# Antibody Fv variants against a nitrate/nitrite response regulator

The target is the nitrate/nitrite response regulator protein from Micrococcales, possibly a single domain of it.

Target sequence: MRAVAGGDAVLAPRVARFVVAHVASSRVGEETVGARHALAQLTDRERDIAGLVAEGLSNADIAQRVYVSEATVKTHLGRVMTKLGLANRVQVALLVERAR

Starting Fv, numbered sequentially along each chain: VH: QVQLQQSDAELVKPGASVKISCKASGYDITEKSIHWVKQKPEQGLEWIGYIRPKYGITKYNEKFKGKATLTADKSSSTAYMQLNSLTSEDSAVYFCKMGDNEYWGQGTTLTVSS VL: DIVMTQSQKFMSTSLGNRVSVTCKASQNVIDELAWFQQKPGQSPKTLIYSASIRASGVPDRFTGSGSGTDFTLTINNVQSEDLAEYFCQQSYDNPLTFGGGTKLEIK

Every structure and outcome here comes from prediction, and nothing is measured.

## 1. Light Tyr92Phe

Light Tyr92Phe comes out about level with the starting design, which remains the baseline. The tyrosine rests against target Arg79, while phenylalanine also reaches target Thr75 and His76. Elsewhere, light Ile53 meets target Tyr67. The added packing brings no clear benefit.

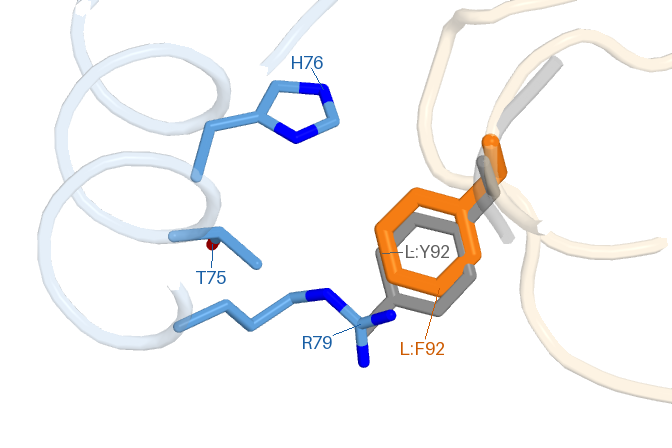
Light Tyr92Phe, with the old side chain in gray, the new one in orange, and target Thr75, His76 and Arg79 in blue. Only one of the repeated predictions is pictured each time, with dashes for its possible hydrogen bonds; some don't hold up in repeat predictions, and the text doesn't count them.

## 2. Heavy His35Asn

The score hardly changes with heavy His35Asn, and the swap is not kept. Histidine lies against target Asp44 and hydrogen-bonds to it, whereas asparagine has no lasting contact with the target. This bond appears dispensable in the starting design.

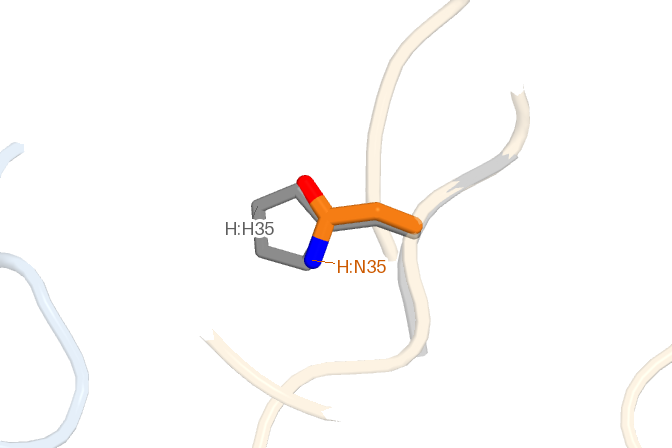
Heavy His35Asn, with the old binder overlaid on the new pose and no target residue near enough to draw.

## 3. Heavy Tyr55Val

Heavy Tyr55Val roughly ties with the baseline, so tyrosine stays. Its ring, in CDR-H2, lies against target Arg36 and Arg100, while the smaller valine only grazes target Arg36 and Ala99. In this background the ring's packing seems to add little.

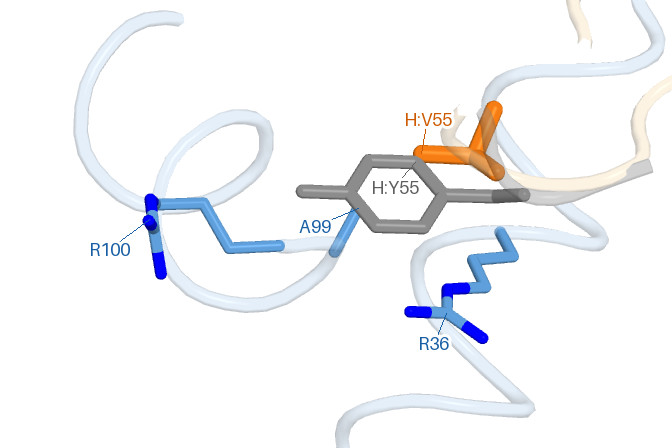
Heavy Tyr55Val beside target Arg36, Ala99 and Arg100.

## 4. Heavy Arg52Tyr and light Tyr49Arg

Together, heavy Arg52Tyr and light Tyr49Arg come out ahead in the prediction, and both enter the baseline. Heavy Arg52, in CDR-H2, forms salt bridges with target Asp44 and Asp48 but sits close to the positive target Arg47. Tyrosine keeps the packing against that arginine without the like charge, and heavy Tyr50 gains packing and a hydrogen bond there too. In the light framework, Arg49 gives up the old ring's contact with target Tyr67.

Relief of repulsion may outweigh the lost salt bridges, but neither swap is tested alone.

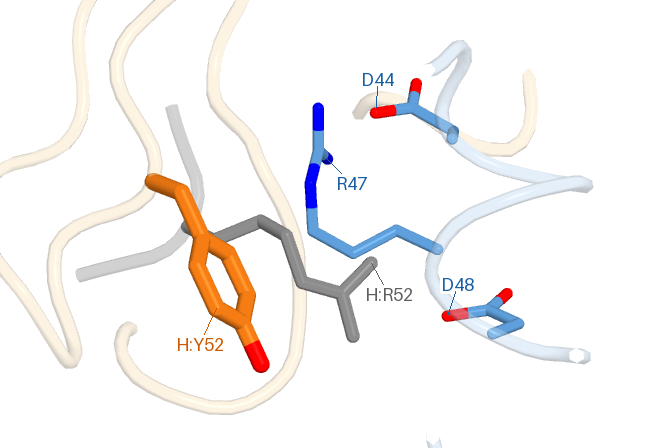
Heavy Arg52Tyr with target Asp44, Arg47 and Asp48.

## 5. Heavy Tyr55Phe and light Ile30Phe

The variant carrying heavy Tyr55Phe and light Ile30Phe is inferior by the score and is dropped. Without its hydroxyl, the heavy-chain ring still meets target Arg36 and Arg100 but exchanges target Ala99 for Leu39. In CDR-L1, light Ile30 touches target Thr75 and His76, and the bulkier phenylalanine retains only the threonine. Either swap could be responsible.

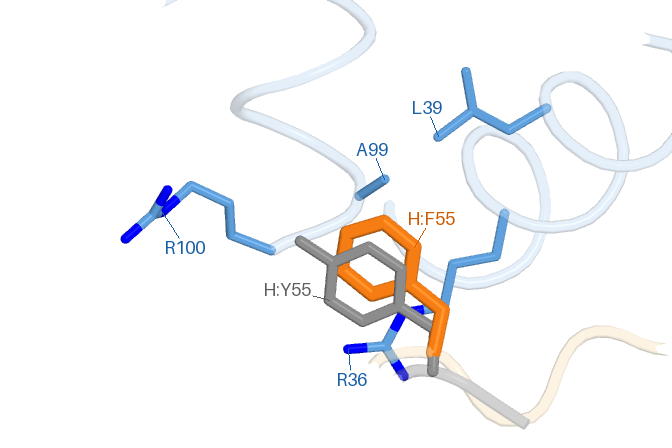
Heavy Tyr55Phe among target Arg36, Leu39, Ala99 and Arg100.

## 6. Heavy Tyr52Gln and light Asp93Phe

Pairing heavy Tyr52Gln with light Asp93Phe puts the design behind the baseline. Glutamine only brushes target Arg47, and heavy Tyr55 leaves target Arg36 and Arg100 for that residue. In CDR-L3, light Asp93 forms salt bridges with target Arg79 and Lys83, while phenylalanine finds no stable partner. Lost charge pairing is a plausible cost, though the heavy-chain changes may contribute.

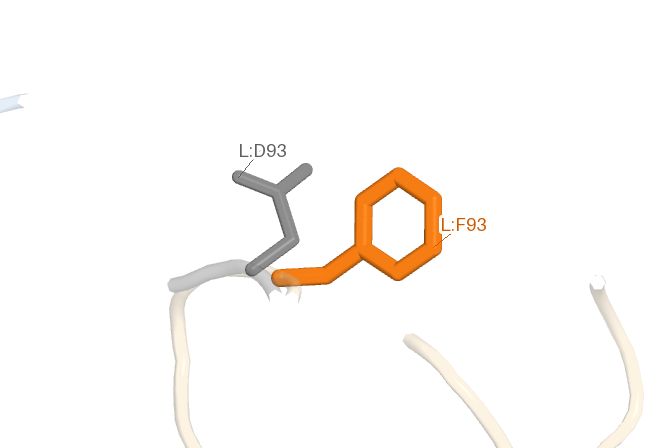
Light Asp93Phe, with the old binder overlaid on the new pose and no target residue within drawing range.

## 7. Heavy Ser33Leu and heavy Tyr50Ala

Heavy Ser33Leu with heavy Tyr50Ala is inferior by the score, so neither is kept. In CDR-H1, serine's hydrogen bond to target Asp44 gives way to leucine packing against target Asp44 and Arg47. Alanine loses the tyrosine's contacts, including hydrogen bonds to target Arg47 and the backbone of target Ala40. Target Asp48 gains a salt bridge with heavy Lys32 but also a like-charged neighbour, heavy Asp100. The pair suggests that this polar patch prefers hydrogen-bonding partners.

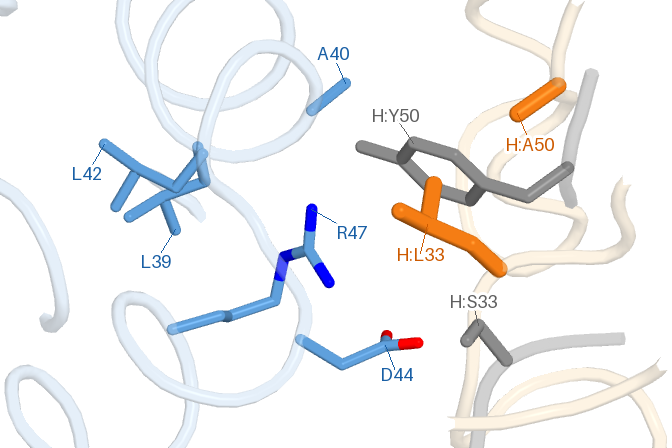
Heavy Ser33Leu and Tyr50Ala with target Leu39, Ala40, Leu42, Asp44 and Arg47.

## 8. Heavy Tyr55Asp

Heavy Tyr55Asp comes out behind in the prediction. Aspartate trades the ring's packing against target Arg36, Ala99 and Arg100 for a salt bridge with target Arg47, and heavy Tyr50 loses its hold on that arginine. Since valine is tolerated in variant 3, on an earlier baseline, the cost may lie more in the charge and rearrangement than in the missing ring.

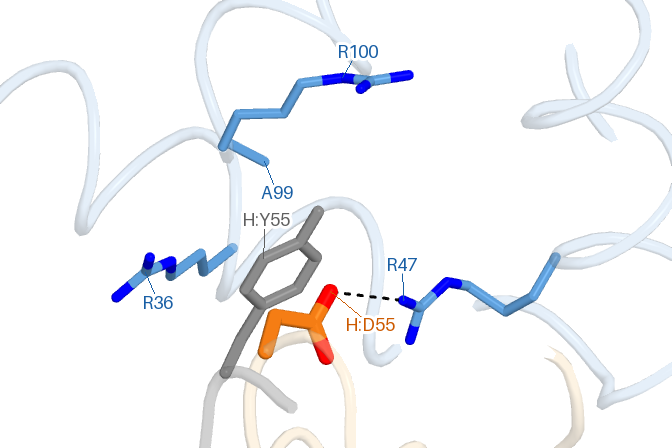
Heavy Tyr55Asp near target Arg36, Arg47, Ala99 and Arg100.

## 9. Heavy Ser33Arg

With heavy Ser33Arg, the design falls far behind the baseline. Arginine replaces serine's hydrogen bond to target Asp44 with salt bridges to target Asp44 and Asp48. However, the pose shifts, heavy His35 loses its bond to target Asp44, and heavy Tyr50 parts from target Arg47. The charge is complementary, but the side chain is probably too long for the site.

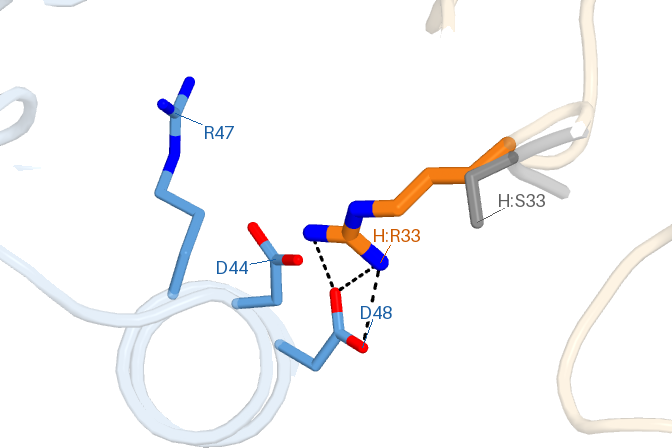
Heavy Ser33Arg with target Asp44, Arg47 and Asp48, the old binder overlaid on the new pose.

## 10. Heavy Ser33Arg and heavy Tyr52Lys

Combining heavy Ser33Arg and heavy Tyr52Lys gives a variant inferior to the baseline by the score. Arginine bonds to the backbone of target Ala40 and Leu42, and lysine puts a positive charge beside target Arg47 in place of ring packing. The pose moves again, with the same losses at heavy His35 and Tyr50. New contacts, from heavy Ile57 to target His37 and heavy Asp100 to target Asp44, apparently fail to compensate.

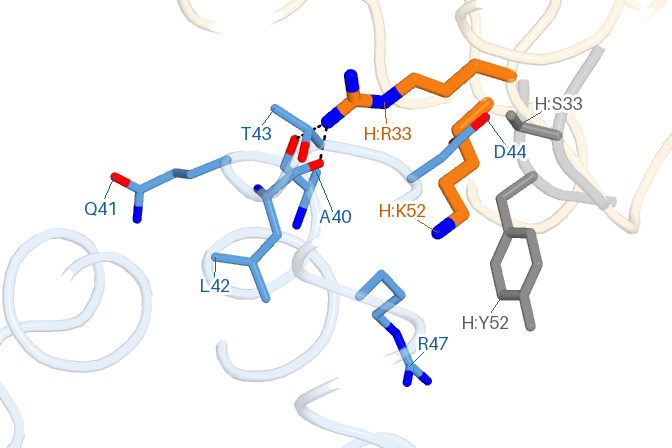
Heavy Ser33Arg and Tyr52Lys with target Ala40 through Asp44 and Arg47.

## 11. Light Asp93Tyr

Light Asp93Tyr is far inferior by the score, and aspartate stays. The salt bridges to target Arg79 and Lys83 vanish, leaving a ring that just skims the arginine. As a lone swap, this points to the value of a negative charge facing these basic residues, which lie a helical turn apart.

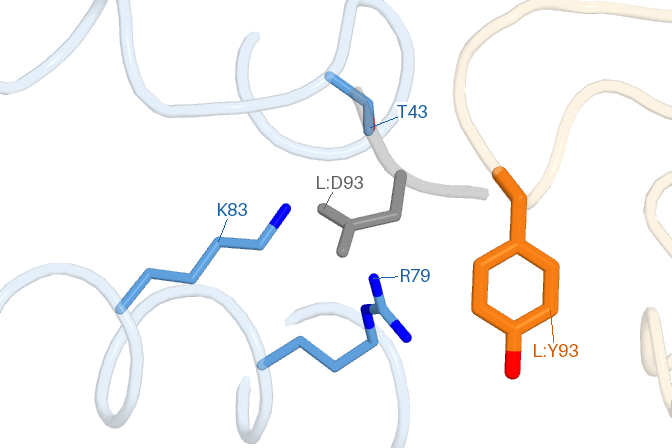
Light Asp93Tyr with target Thr43, Arg79 and Lys83.

## 12. Heavy Tyr55Val and heavy Lys59Arg

The prediction places heavy Tyr55Val plus heavy Lys59Arg behind the baseline. Valine hydrogen-bonds through its backbone to target Arg36, replacing the ring's packing against target Arg36, Ala99 and Arg100. Arginine settles against target Ala40, which lysine scarcely reaches. Valine alone makes little difference in variant 3, so the cost could come from the arginine, the combination or the changed baseline.

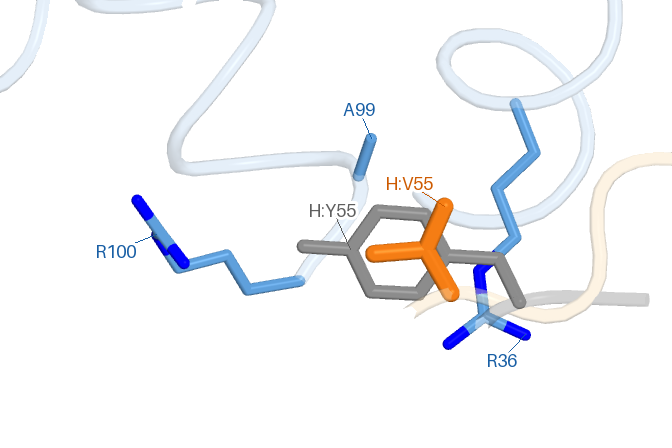
Heavy Tyr55Val with target Arg36, Ala99 and Arg100.

## 13. Light Ser91Asn

Light Ser91Asn is superior by the score and joins the baseline. This CDR-L3 position makes only glancing contact, with target Thr43 before and target Arg45 and His76 after. Elsewhere, heavy Tyr50 moves from target Arg47 onto Thr43 and Asp44, light Asp31 bonds to the backbone of target Ser69, and heavy Ile57 leaves target Arg36. Asparagine's own contacts do not explain the gain, which may be indirect.

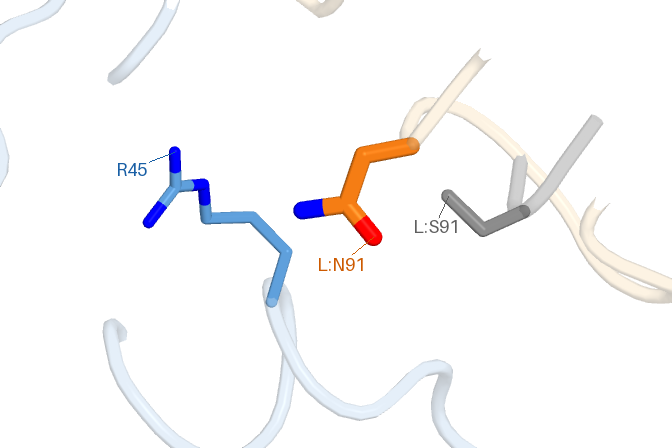
Light Ser91Asn near target Arg45.

## 14. Heavy Tyr50Arg

Heavy Tyr50Arg comes out ahead in the prediction and is carried forward. The CDR-H2 tyrosine lies against target Thr43 and Asp44 and bonds to the backbone of target Leu42. Arginine bonds to the backbone of both target Ala40 and Leu42. Its guanidinium suits the carbonyls exposed where a helix ends, which may outweigh the nearby charge of target Arg47.

Around it, heavy Ser33 gains a hydrogen bond to target Arg47, and heavy Tyr55 and Ile57 pick up target Leu39 and Arg36, respectively. Some packing against target Asp44, Val68 and Arg100 is lost.

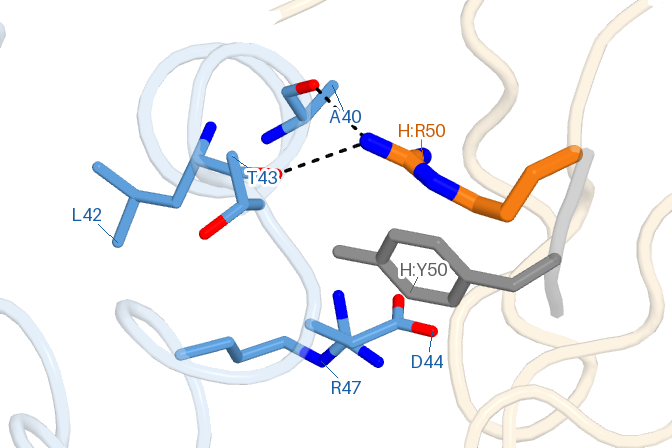
Heavy Tyr50Arg with target Ala40, Leu42, Thr43, Asp44 and Arg47.

## 15. Heavy Ile57Phe

Heavy Ile57Phe lands far behind the new baseline. Isoleucine, in CDR-H2, sits against target Arg36, Leu39 and Ala40, and phenylalanine exchanges the leucine for target His37. Heavy Tyr55 loses target Leu39 and Ala99, and heavy Ser33 loses its bond to target Arg47, although heavy Tyr52 gains one to target Asp44. The larger ring seems to disturb a close fit along the helix.

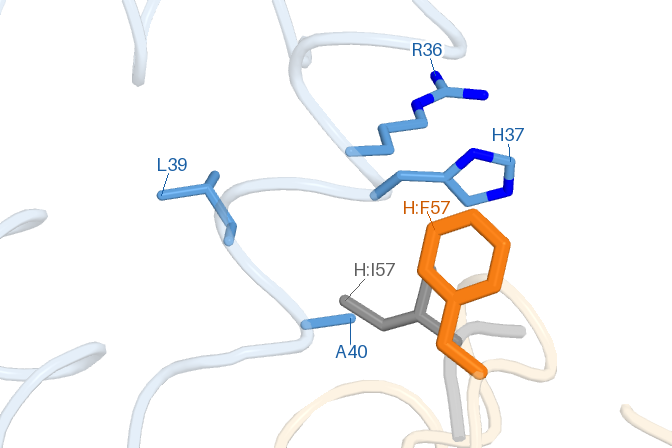
Heavy Ile57Phe beside target Arg36, His37, Leu39 and Ala40.

## 16. Light Ile53Lys

Light Ile53Lys leaves the score about where it is, and the baseline stands. Isoleucine, in CDR-L2, hardly reaches target Tyr67, while lysine lies along it and bonds to its backbone. The cost of ordering and desolvating a flexible side chain may cancel the benefit.

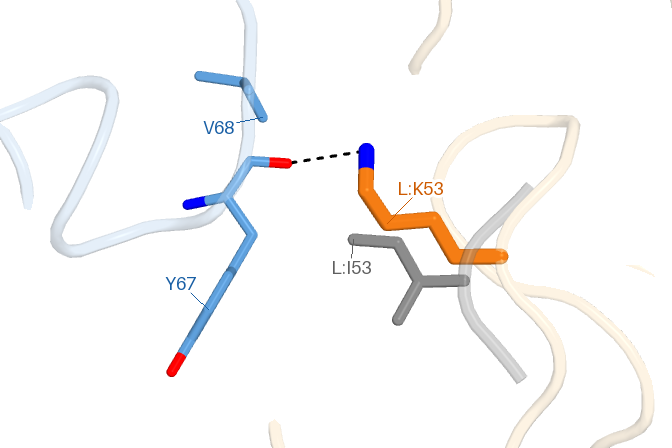
Light Ile53Lys next to target Tyr67 and Val68.

## 17. Heavy Ile57Asp and light Asp93Arg

By the score, heavy Ile57Asp with light Asp93Arg is far inferior. The new aspartate keeps target Ala40 and forms a salt bridge with target Arg47, but loses the packing against target Arg36 and Leu39. On the light chain, the salt bridges to target Arg79 and Lys83 give way to a like charge beside the former. Both swaps plausibly hurt, though their shares cannot be separated.

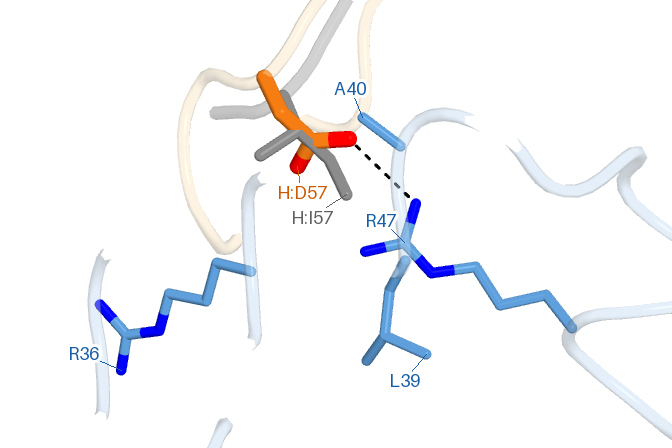
Heavy Ile57Asp with target Arg36, Leu39, Ala40 and Arg47.

## 18. Light Asp93Trp

Light Asp93Trp comes out far behind in the prediction and is not kept. Tryptophan rests against target Arg79, as aspartate does, but cannot form the salt bridges to target Arg79 and Lys83. Packing appears to be no substitute for charge here.

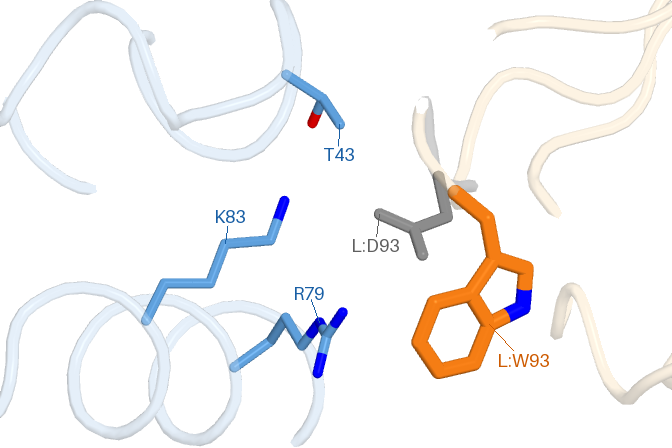
Light Asp93Trp with target Thr43, Arg79 and Lys83.

## The final design

The best design is variant 14, which is far superior to the start by the score and has a confidently predicted interface. It carries heavy Tyr50Arg and Arg52Tyr with light Tyr49Arg and Ser91Asn.

Final Fv: VH: QVQLQQSDAELVKPGASVKISCKASGYDITEKSIHWVKQKPEQGLEWIGRIYPKYGITKYNEKFKGKATLTADKSSSTAYMQLNSLTSEDSAVYFCKMGDNEYWGQGTTLTVSS VL: DIVMTQSQKFMSTSLGNRVSVTCKASQNVIDELAWFQQKPGQSPKTLIRSASIRASGVPDRFTGSGSGTDFTLTINNVQSEDLAEYFCQQNYDNPLTFGGGTKLEIK

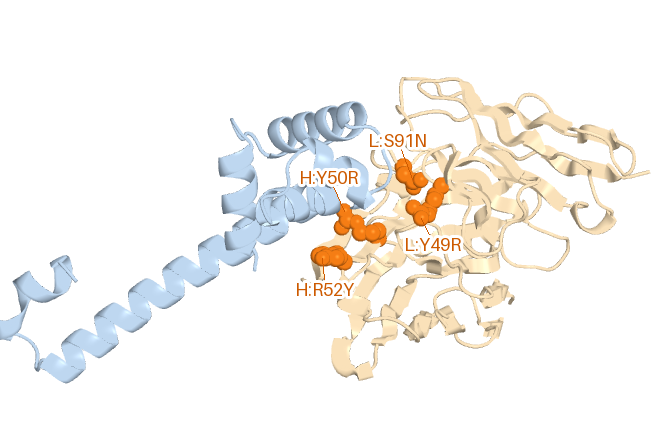
The whole final complex, with the target in pale blue, the binder in pale orange and side chains that differ from the start as orange spheres.

## What this target wants from a binder

On the light chain, the predictions favor aspartate at position 93, facing target Arg79 and Lys83. Every variant with an aromatic or positive residue there comes out behind. Light Asn91 is preferred to serine, perhaps indirectly, while light 92 accepts tyrosine or phenylalanine. Light Glu32 and Ser50 engage target Arg45, but their importance is untested.

On the heavy chain, the predictions favor Arg50 bonding to the backbone of target Ala40 and Leu42, a small polar Ser33 at target Asp44, and a compact hydrophobic Ile57 against target Arg36, Leu39 and Ala40. A neutral ring at heavy 52 appears to suit target Arg47, although that evidence comes from paired swaps. Nothing tried at heavy 55 improves on tyrosine.

The predictions argue against bulk at heavy 33 and 57, an acid at heavy 55, and above all losing the acid at light 93. They also disfavor new salt bridges that come at the expense of the surrounding fit.